A nanobody against an ArsR family regulator

How do you grip a surface that is part grease and part charge? Our site, on an ArsR family transcriptional regulator from Alphaproteobacteria, sets nonpolar side chains among acidic ones. A binder has to cover the first kind without stripping water from the second and leaving them unpartnered.

Here is the target: MRQAVTQEELEEAAGMFAALADPARLKILLRLGPGEMSVSDLTDALGEKLTTVSARLKVLYGARLVGRMRRGKQVFYHLADDHVMALVASAVDHACEDH

And here is the starting nanobody, which we number sequentially: EVQLVESGGGLVQPGGSLRLSCAASGRTSILKSMAWFRQAPGQEREFVAGINLSDGTTLYADSVRGRFTNSRDNSKNTLYLQMNSLRAEDTAVYYCAASFLLLFRYYPDTDRYFYWGQGTLVTVSS

Predicted starting complex, target first:
Amino acid sequence: MRQAVTQEELEEAAGMFAALADPARLKILLRLGPGEMSVSDLTDALGEKLTTVSARLKVLYGARLVGRMRRGKQVFYHLADDHVMALVASAVDHACEDH
Amino acid sequence: EVQLVESGGGLVQPGGSLRLSCAASGRTSILKSMAWFRQAPGQEREFVAGINLSDGTTLYADSVRGRFTNSRDNSKNTLYLQMNSLRAEDTAVYYCAASFLLLFRYYPDTDRYFYWGQGTLVTVSS
């Protein structure tokens, strides 16, 4: 029978939360909510340098929070799946909820 | 992707009524909040009315409370704005907006809406 969540699964989940523990990376994930964006589209939307946005995307990609694909000369990033969207939206909703 | 298309704008006399519609299509199941904004020439977009899509709770700007009513037809993914007792100052382009976030007190904050329609013009004039 399958046992409890494995240590490796816990370490992977913790790594994903560590990658989310940054307001700038959270902003990138929110901007990707409507659909995929190139690095240049993200820099324009965020008002940030290309190298800074690229570095943040690398962290998110390594944590499997975003995927990417080449379209012509550009690389487009997207949320890995709807679970990532739900996770980020739930966190923002909770932070904004009045008590 | 989500697309919003407004309709129902037009010319109406003061004291009259008009009903706006916003048809949503695409990945509409991700939406948690919708709202109407309006923009008169030379002005910033102004919040008019909002709705929480899960419980139907509505919020209205003070300038329209009692005159405007939000409602939704779940079977058609359509948001309505019934506008009664119209005044000249209600003249504007009206925009439908949507978000995958719950907005709570932030309904007036345009930065929290990720999908916007192209707008429909409402003119109130005698």

Nobody has measured binding here, and every structure and outcome comes from a prediction model. Each trial is compared with the parent, the best design up to that point.

At the outset, the binder's CDR1 offers R27 and K32 to target D82 and D93. Its CDR3 lays nonpolar side chains along the site and pairs R105 with target D98.

Trial 1. We begin with Y115V, and predicted binding is essentially unchanged. Valine rests on target P34 as tyrosine did, so the ring seems dispensable. Elsewhere, binder V2 and R27 gain hydrogen bonds to the target backbone and I30 reaches target D82, while binder F100 and F114 lose target L30 and P34, respectively. We keep the parent.

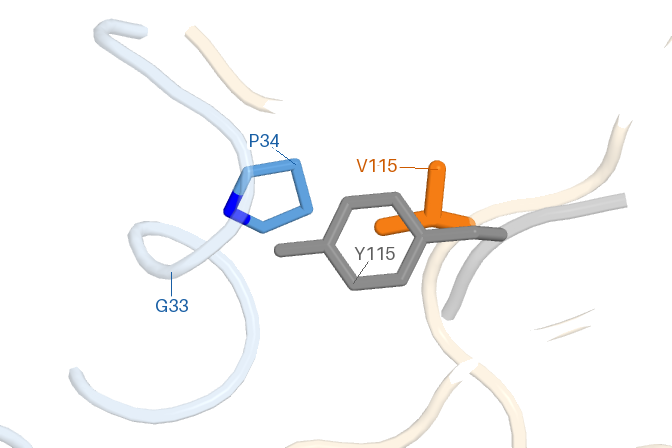
Y115V beside target G33 and P34, with the old side chain gray, the new one orange and target residues blue. Throughout, dashed lines are the polar contacts of just the one model drawn; a bond that most other predictions lack is treated as absent in the text.

Trial 2. L102T is predicted to weaken binding. The binder's leucine lies against target D93 and hydrogen-bonds to it through the backbone. With threonine, the model cannot place the binder reliably. A short, branched side chain may disturb that backbone contact.

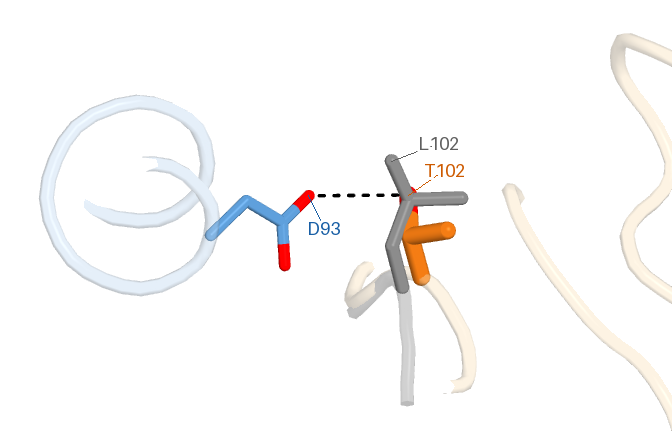
L102T with target D93.

Trial 3. Pair L102K with F114Y, and predicted binding is reduced. Lysine keeps both contacts with target D93 and adds a salt bridge to target E97. Tyrosine covers target L30 and P34, just as phenylalanine did. These contacts leave the loss unexplained.

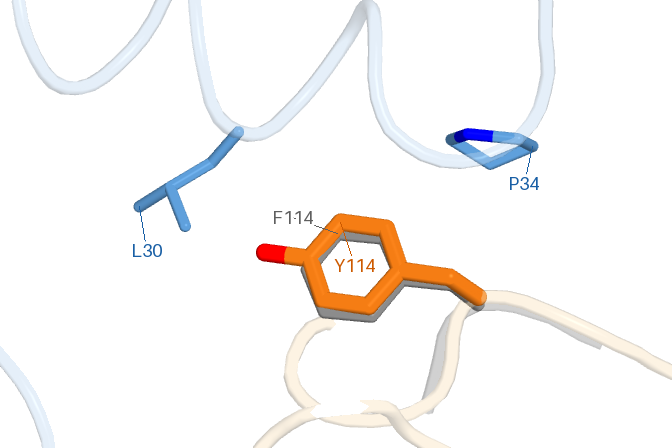
F114Y with target L30 and P34.

Trial 4. L102K together with P108R also reduces predicted binding. No dependable pose emerges, so we cannot follow binder position 102's hold on target D93. The proline has no steady target contact, though replacing it could loosen CDR3. We cannot separate the two effects.

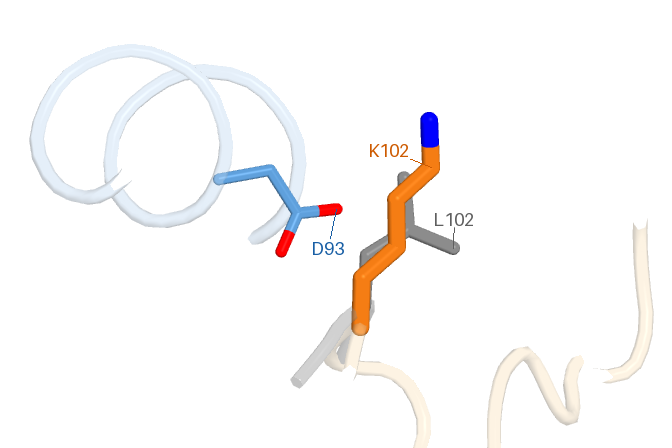
L102K with target D93.

Trial 5. With I30L, L102K and Y115V, predicted binding is improved. The binder's new L30 touches target D82 as well as M85, which isoleucine already reached. Binder K102 keeps the backbone bond and packing at target D93, with no bridge to E97, and V115 stays on target P34. Binder F100 gives up target L30. The wider CDR1 contact may help, but the credit belongs to the trio, and this becomes the parent.

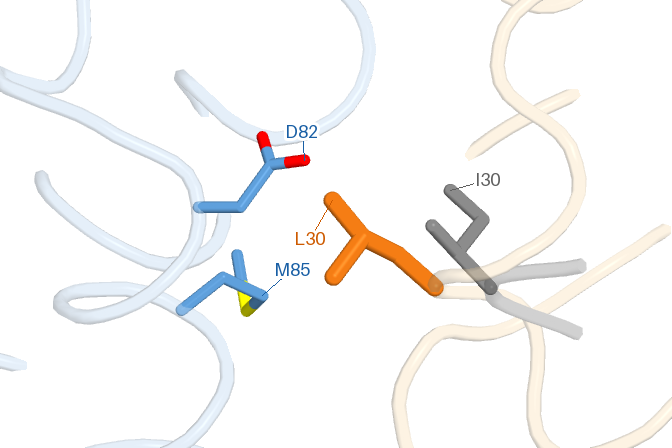
I30L with target D82 and M85.

Trial 6. F100L sharply reduces predicted binding. In the parent, this CDR3 ring spans target G33, P34 and M85; with leucine, the binder has no convincing placement. Since this mutation comes alone, we can infer that being nonpolar is not enough. A broad, flat ring probably suits the exposed backbone at glycine and the neighboring proline.

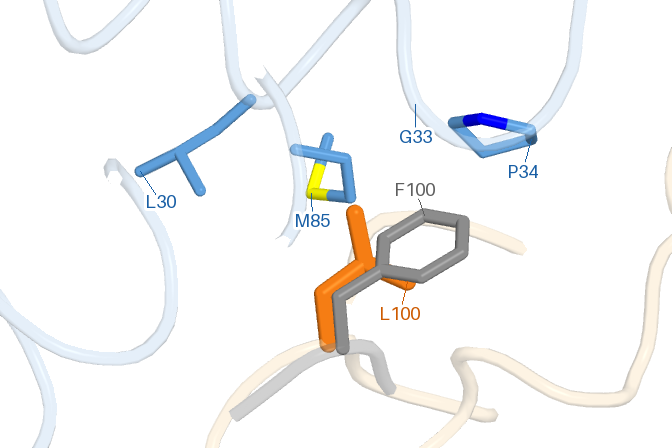
F100L among target L30, G33, P34 and M85.

Trial 7. Next is F114N, which is predicted to weaken binding. The parent's ring lies across target L30, R31 and P34. Asparagine retains P34 and hydrogen-bonds to the backbone of target L30, but loses the packing on L30 and R31. One hydrogen bond apparently cannot repay that lost surface.

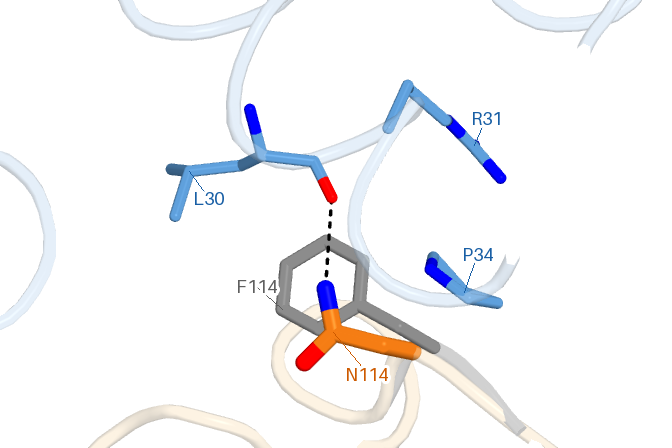
F114N with target L30, R31 and P34.

Trial 8. Combine L30I, F100Y and F104G, and predicted binding falls steeply. The pose is too uncertain to read. The first mutation restores the starting residue, the second adds a hydroxyl near target G33, P34 and M85, and the third removes a ring from target D93, C96 and E97. Either CDR3 change could plausibly be costly.

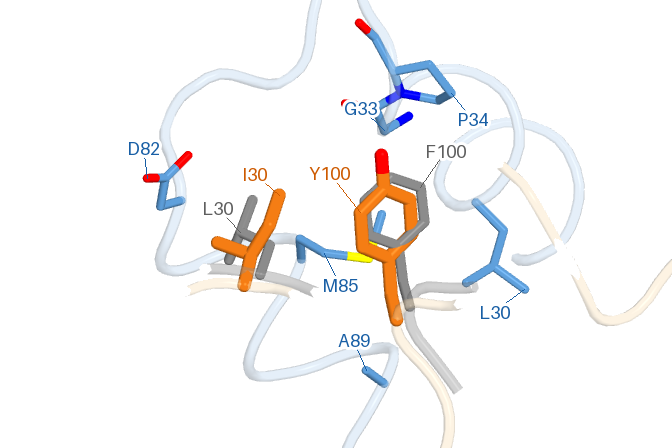
F100Y and L30I with target L30, G33, P34, D82, M85 and A89.

Trial 9. L30Y, F100I and V115Y are predicted to weaken binding greatly. They put more bulk by target D82 and M85, take away the ring over target G33, and return tyrosine to target P34. The model settles on no pose. After trial 6, we can suspect the lost ring, though it is not isolated here.

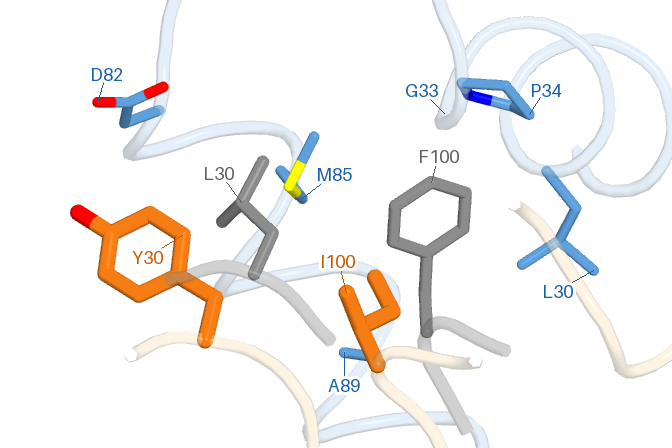
F100I and L30Y with target L30, G33, P34, D82, M85 and A89.

Trial 10. For F100N with R112S, predicted binding is much reduced. Again the placement is unreliable. Binder R112 only grazes target C96 in the parent, so the likelier cause is a small polar amide replacing the ring on target G33, P34 and M85.

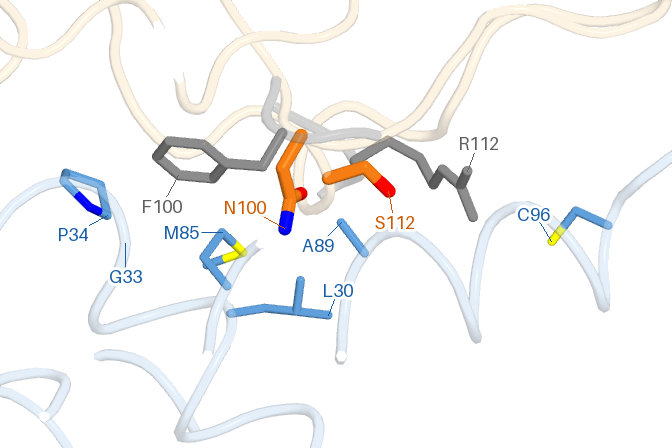
F100N and R112S, overlaid on the parent's pose, with target L30, G33, P34, M85, A89 and C96.

Trial 11. L101F and Y106Q bring a large drop in predicted binding. In the parent, binder L101 fits against target A89 and V92, and Y106 covers target C96. Phenylalanine may crowd the first spot, and glutamine may cover the second poorly. Without a trustworthy pose, both remain guesses.

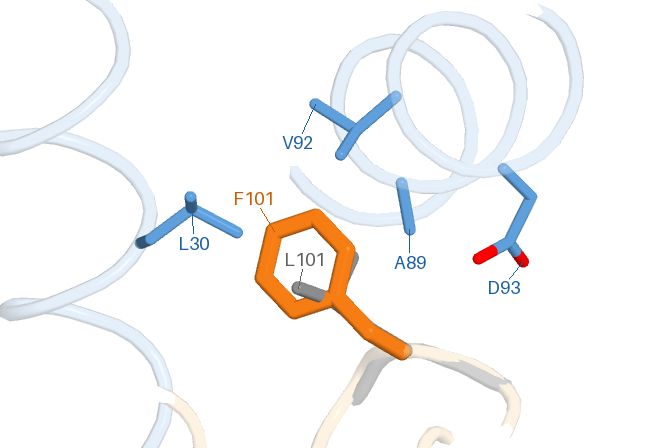
L101F, overlaid on the parent's pose, with target L30, A89, V92 and D93.

Trial 12. Now take K32F, K102R and D111E: predicted binding is strongly reduced. The binder's position is unresolved. Two mutations preserve charge, at residues that meet target D93 and brush target R31. K32F, however, removes a salt-bridge partner of target D93, and could leave that acid against a nonpolar ring.

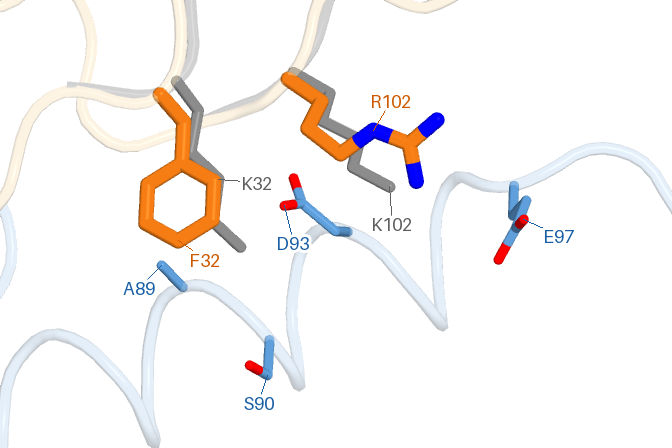
K102R and K32F with target A89, S90, D93 and E97.

Trial 13. R27F, F100W and F114L together weaken predicted binding severely. No clear complex comes out. We lose the charge that pairs with target D82, enlarge the ring over target G33 and remove the ring on target L30, R31 and P34. Any of these could be responsible.

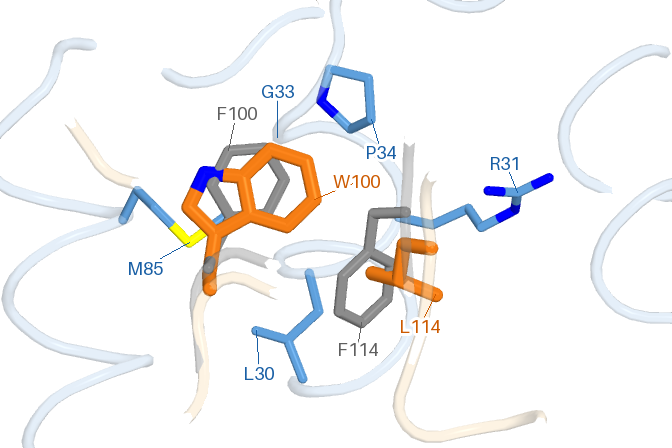
F100W and F114L with target L30, R31, G33, P34 and M85.

Trial 14. P108R with R112L is predicted to strengthen binding. Neither new residue touches the target steadily, and binder position 112 loses its faint contact with target C96. The contacts offer no explanation, though the shape of CDR3 may be involved. We carry both forward in a new parent. Notice that P108R fared differently in other company in trial 4.

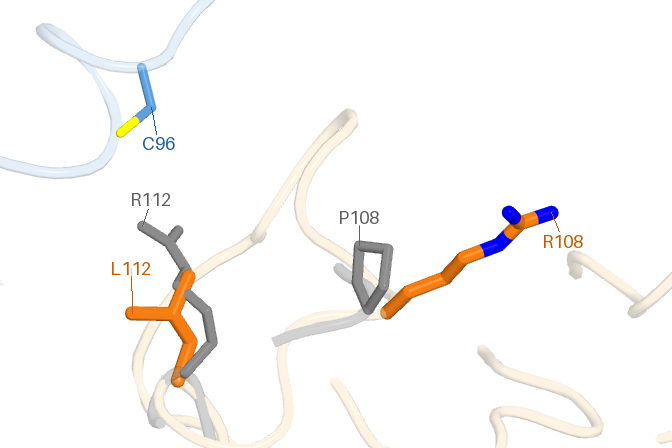
R112L and P108R with target C96.

Trial 15. Under F100L, Y106L and V115I, predicted binding is greatly reduced. The model finds no credible arrangement. The rings on target G33 and C96 both give way to leucine, while the side chain on target P34 grows a little. F100L was damaging alone in trial 6 and may account for this too.

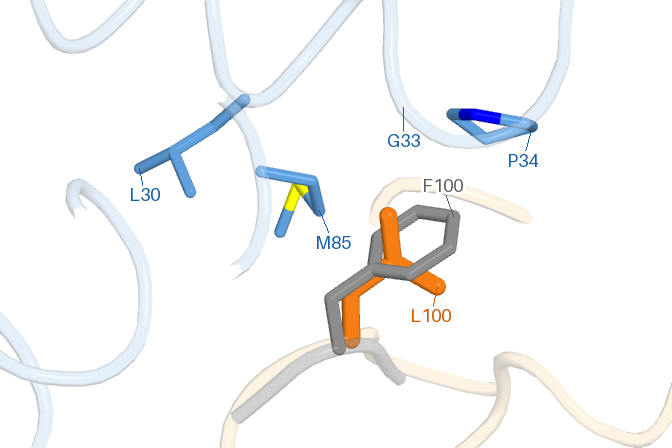
F100L with target L30, G33, P34 and M85.

Trial 16. L103V, R105Y and F114V cut predicted binding heavily. Binder L103 hardly meets target D93, but R105 supplies the salt bridge to target D98, and F114 covers target L30, R31 and P34. Losing that charge and that ring may be why the pose becomes uncertain.

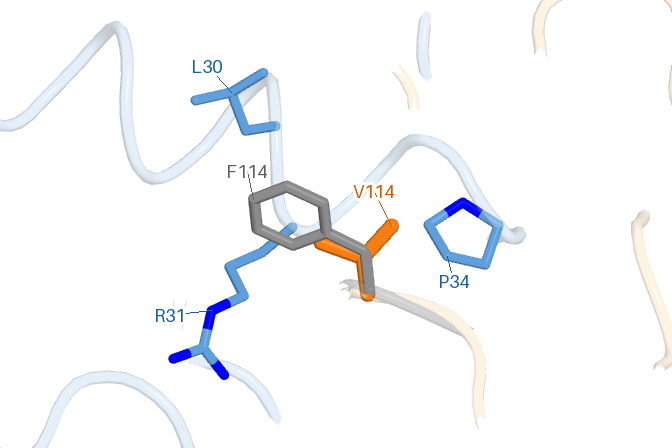
F114V with target L30, R31 and P34.

Trial 17. We turn to L101I, R105S and F114L, and predicted binding is far weaker. There is no firm pose to inspect. The same charge and ring are gone, and branching moves closer to the binder's backbone opposite target A89 and V92. We cannot tell whether isoleucine alone would be tolerated.

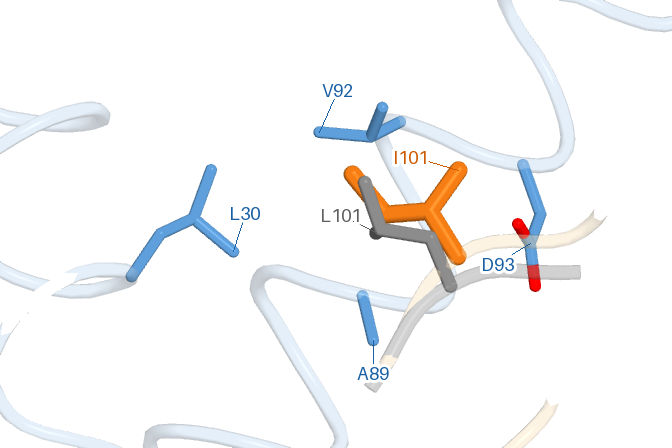
L101I with target L30, A89, V92 and D93.

Trial 18. L30G, L101Y and F114H are predicted to weaken binding substantially. Glycine removes the side chain on target D82 and M85, tyrosine brings bulk to target A89 and V92, and histidine offers target P34 a smaller, more polar ring. With the docking in doubt, we cannot divide the blame.

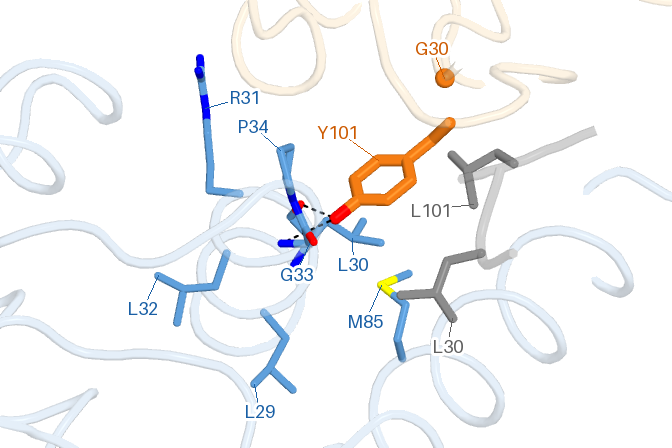
L101Y and L30G with target L29, L30, R31, L32, G33, P34 and M85.

Trial 19. F114Y, on its own, improves predicted binding, and we keep it. Tyrosine lies on the same target L30, R31 and P34, presumably preserving the coverage that asparagine lost. No new contact explains the gain. In trial 3 this mutation belonged to a losing pair on a different parent, so context may matter.

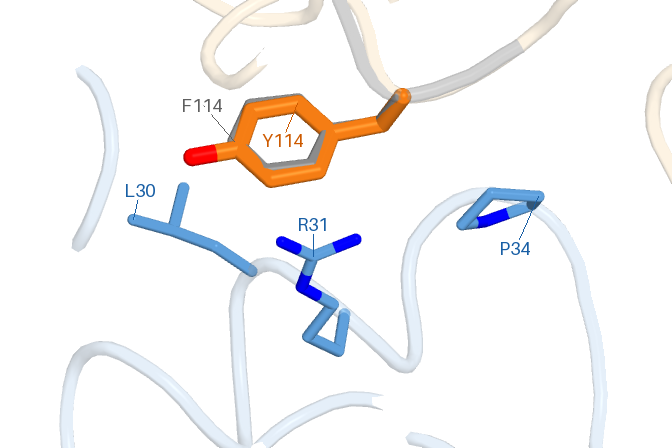
F114Y with target L30, R31 and P34.

That gives us the overall best design, carrying I30L, L102K, P108R, R112L, F114Y and Y115V. Its predicted binding is much improved over the start, although confidence in the interface is only moderate.

Its sequence is: EVQLVESGGGLVQPGGSLRLSCAASGRTSLLKSMAWFRQAPGQEREFVAGINLSDGTTLYADSVRGRFTNSRDNSKNTLYLQMNSLRAEDTAVYYCAASFLKLFRYYRDTDLYYVWGQGTLVTVSS

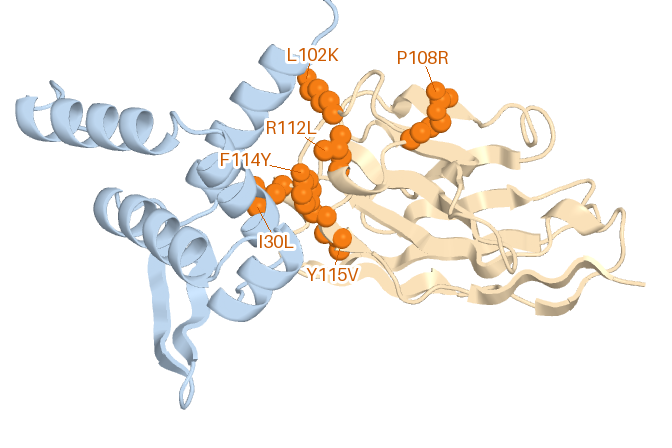
The final complex, with the target pale blue, the binder pale orange and side chains that differ from the start as orange spheres.

So what does this target want? The predictions favor two aromatic rings around its P34: phenylalanine at binder position 100, also covering target G33 and M85, and tyrosine or, less strongly, phenylalanine at 114, reaching target L30 and R31. Those preferences have the support of single mutations. Valine suffices at binder 115, and the binder's E1 and V2 also meet this target loop.

The rest is less certain, resting mostly on modelled contacts and combined mutations. The favored design has leucines at binder 30 and 101, against target M85 and the A89–V92 patch, and rings at 104 and 106 around target C96. Binder R27, K32 and R105 answer the charges of target D82, D93 and D98, while K102 holds target D93 through its backbone.

The predictions argue against replacing binder F100, shrinking the side chain at 114, putting threonine at 102 and, more tentatively, removing those three salt bridges. They also discourage choosing a mutation just because it adds a polar contact: here, that alone does not ensure stronger predicted binding.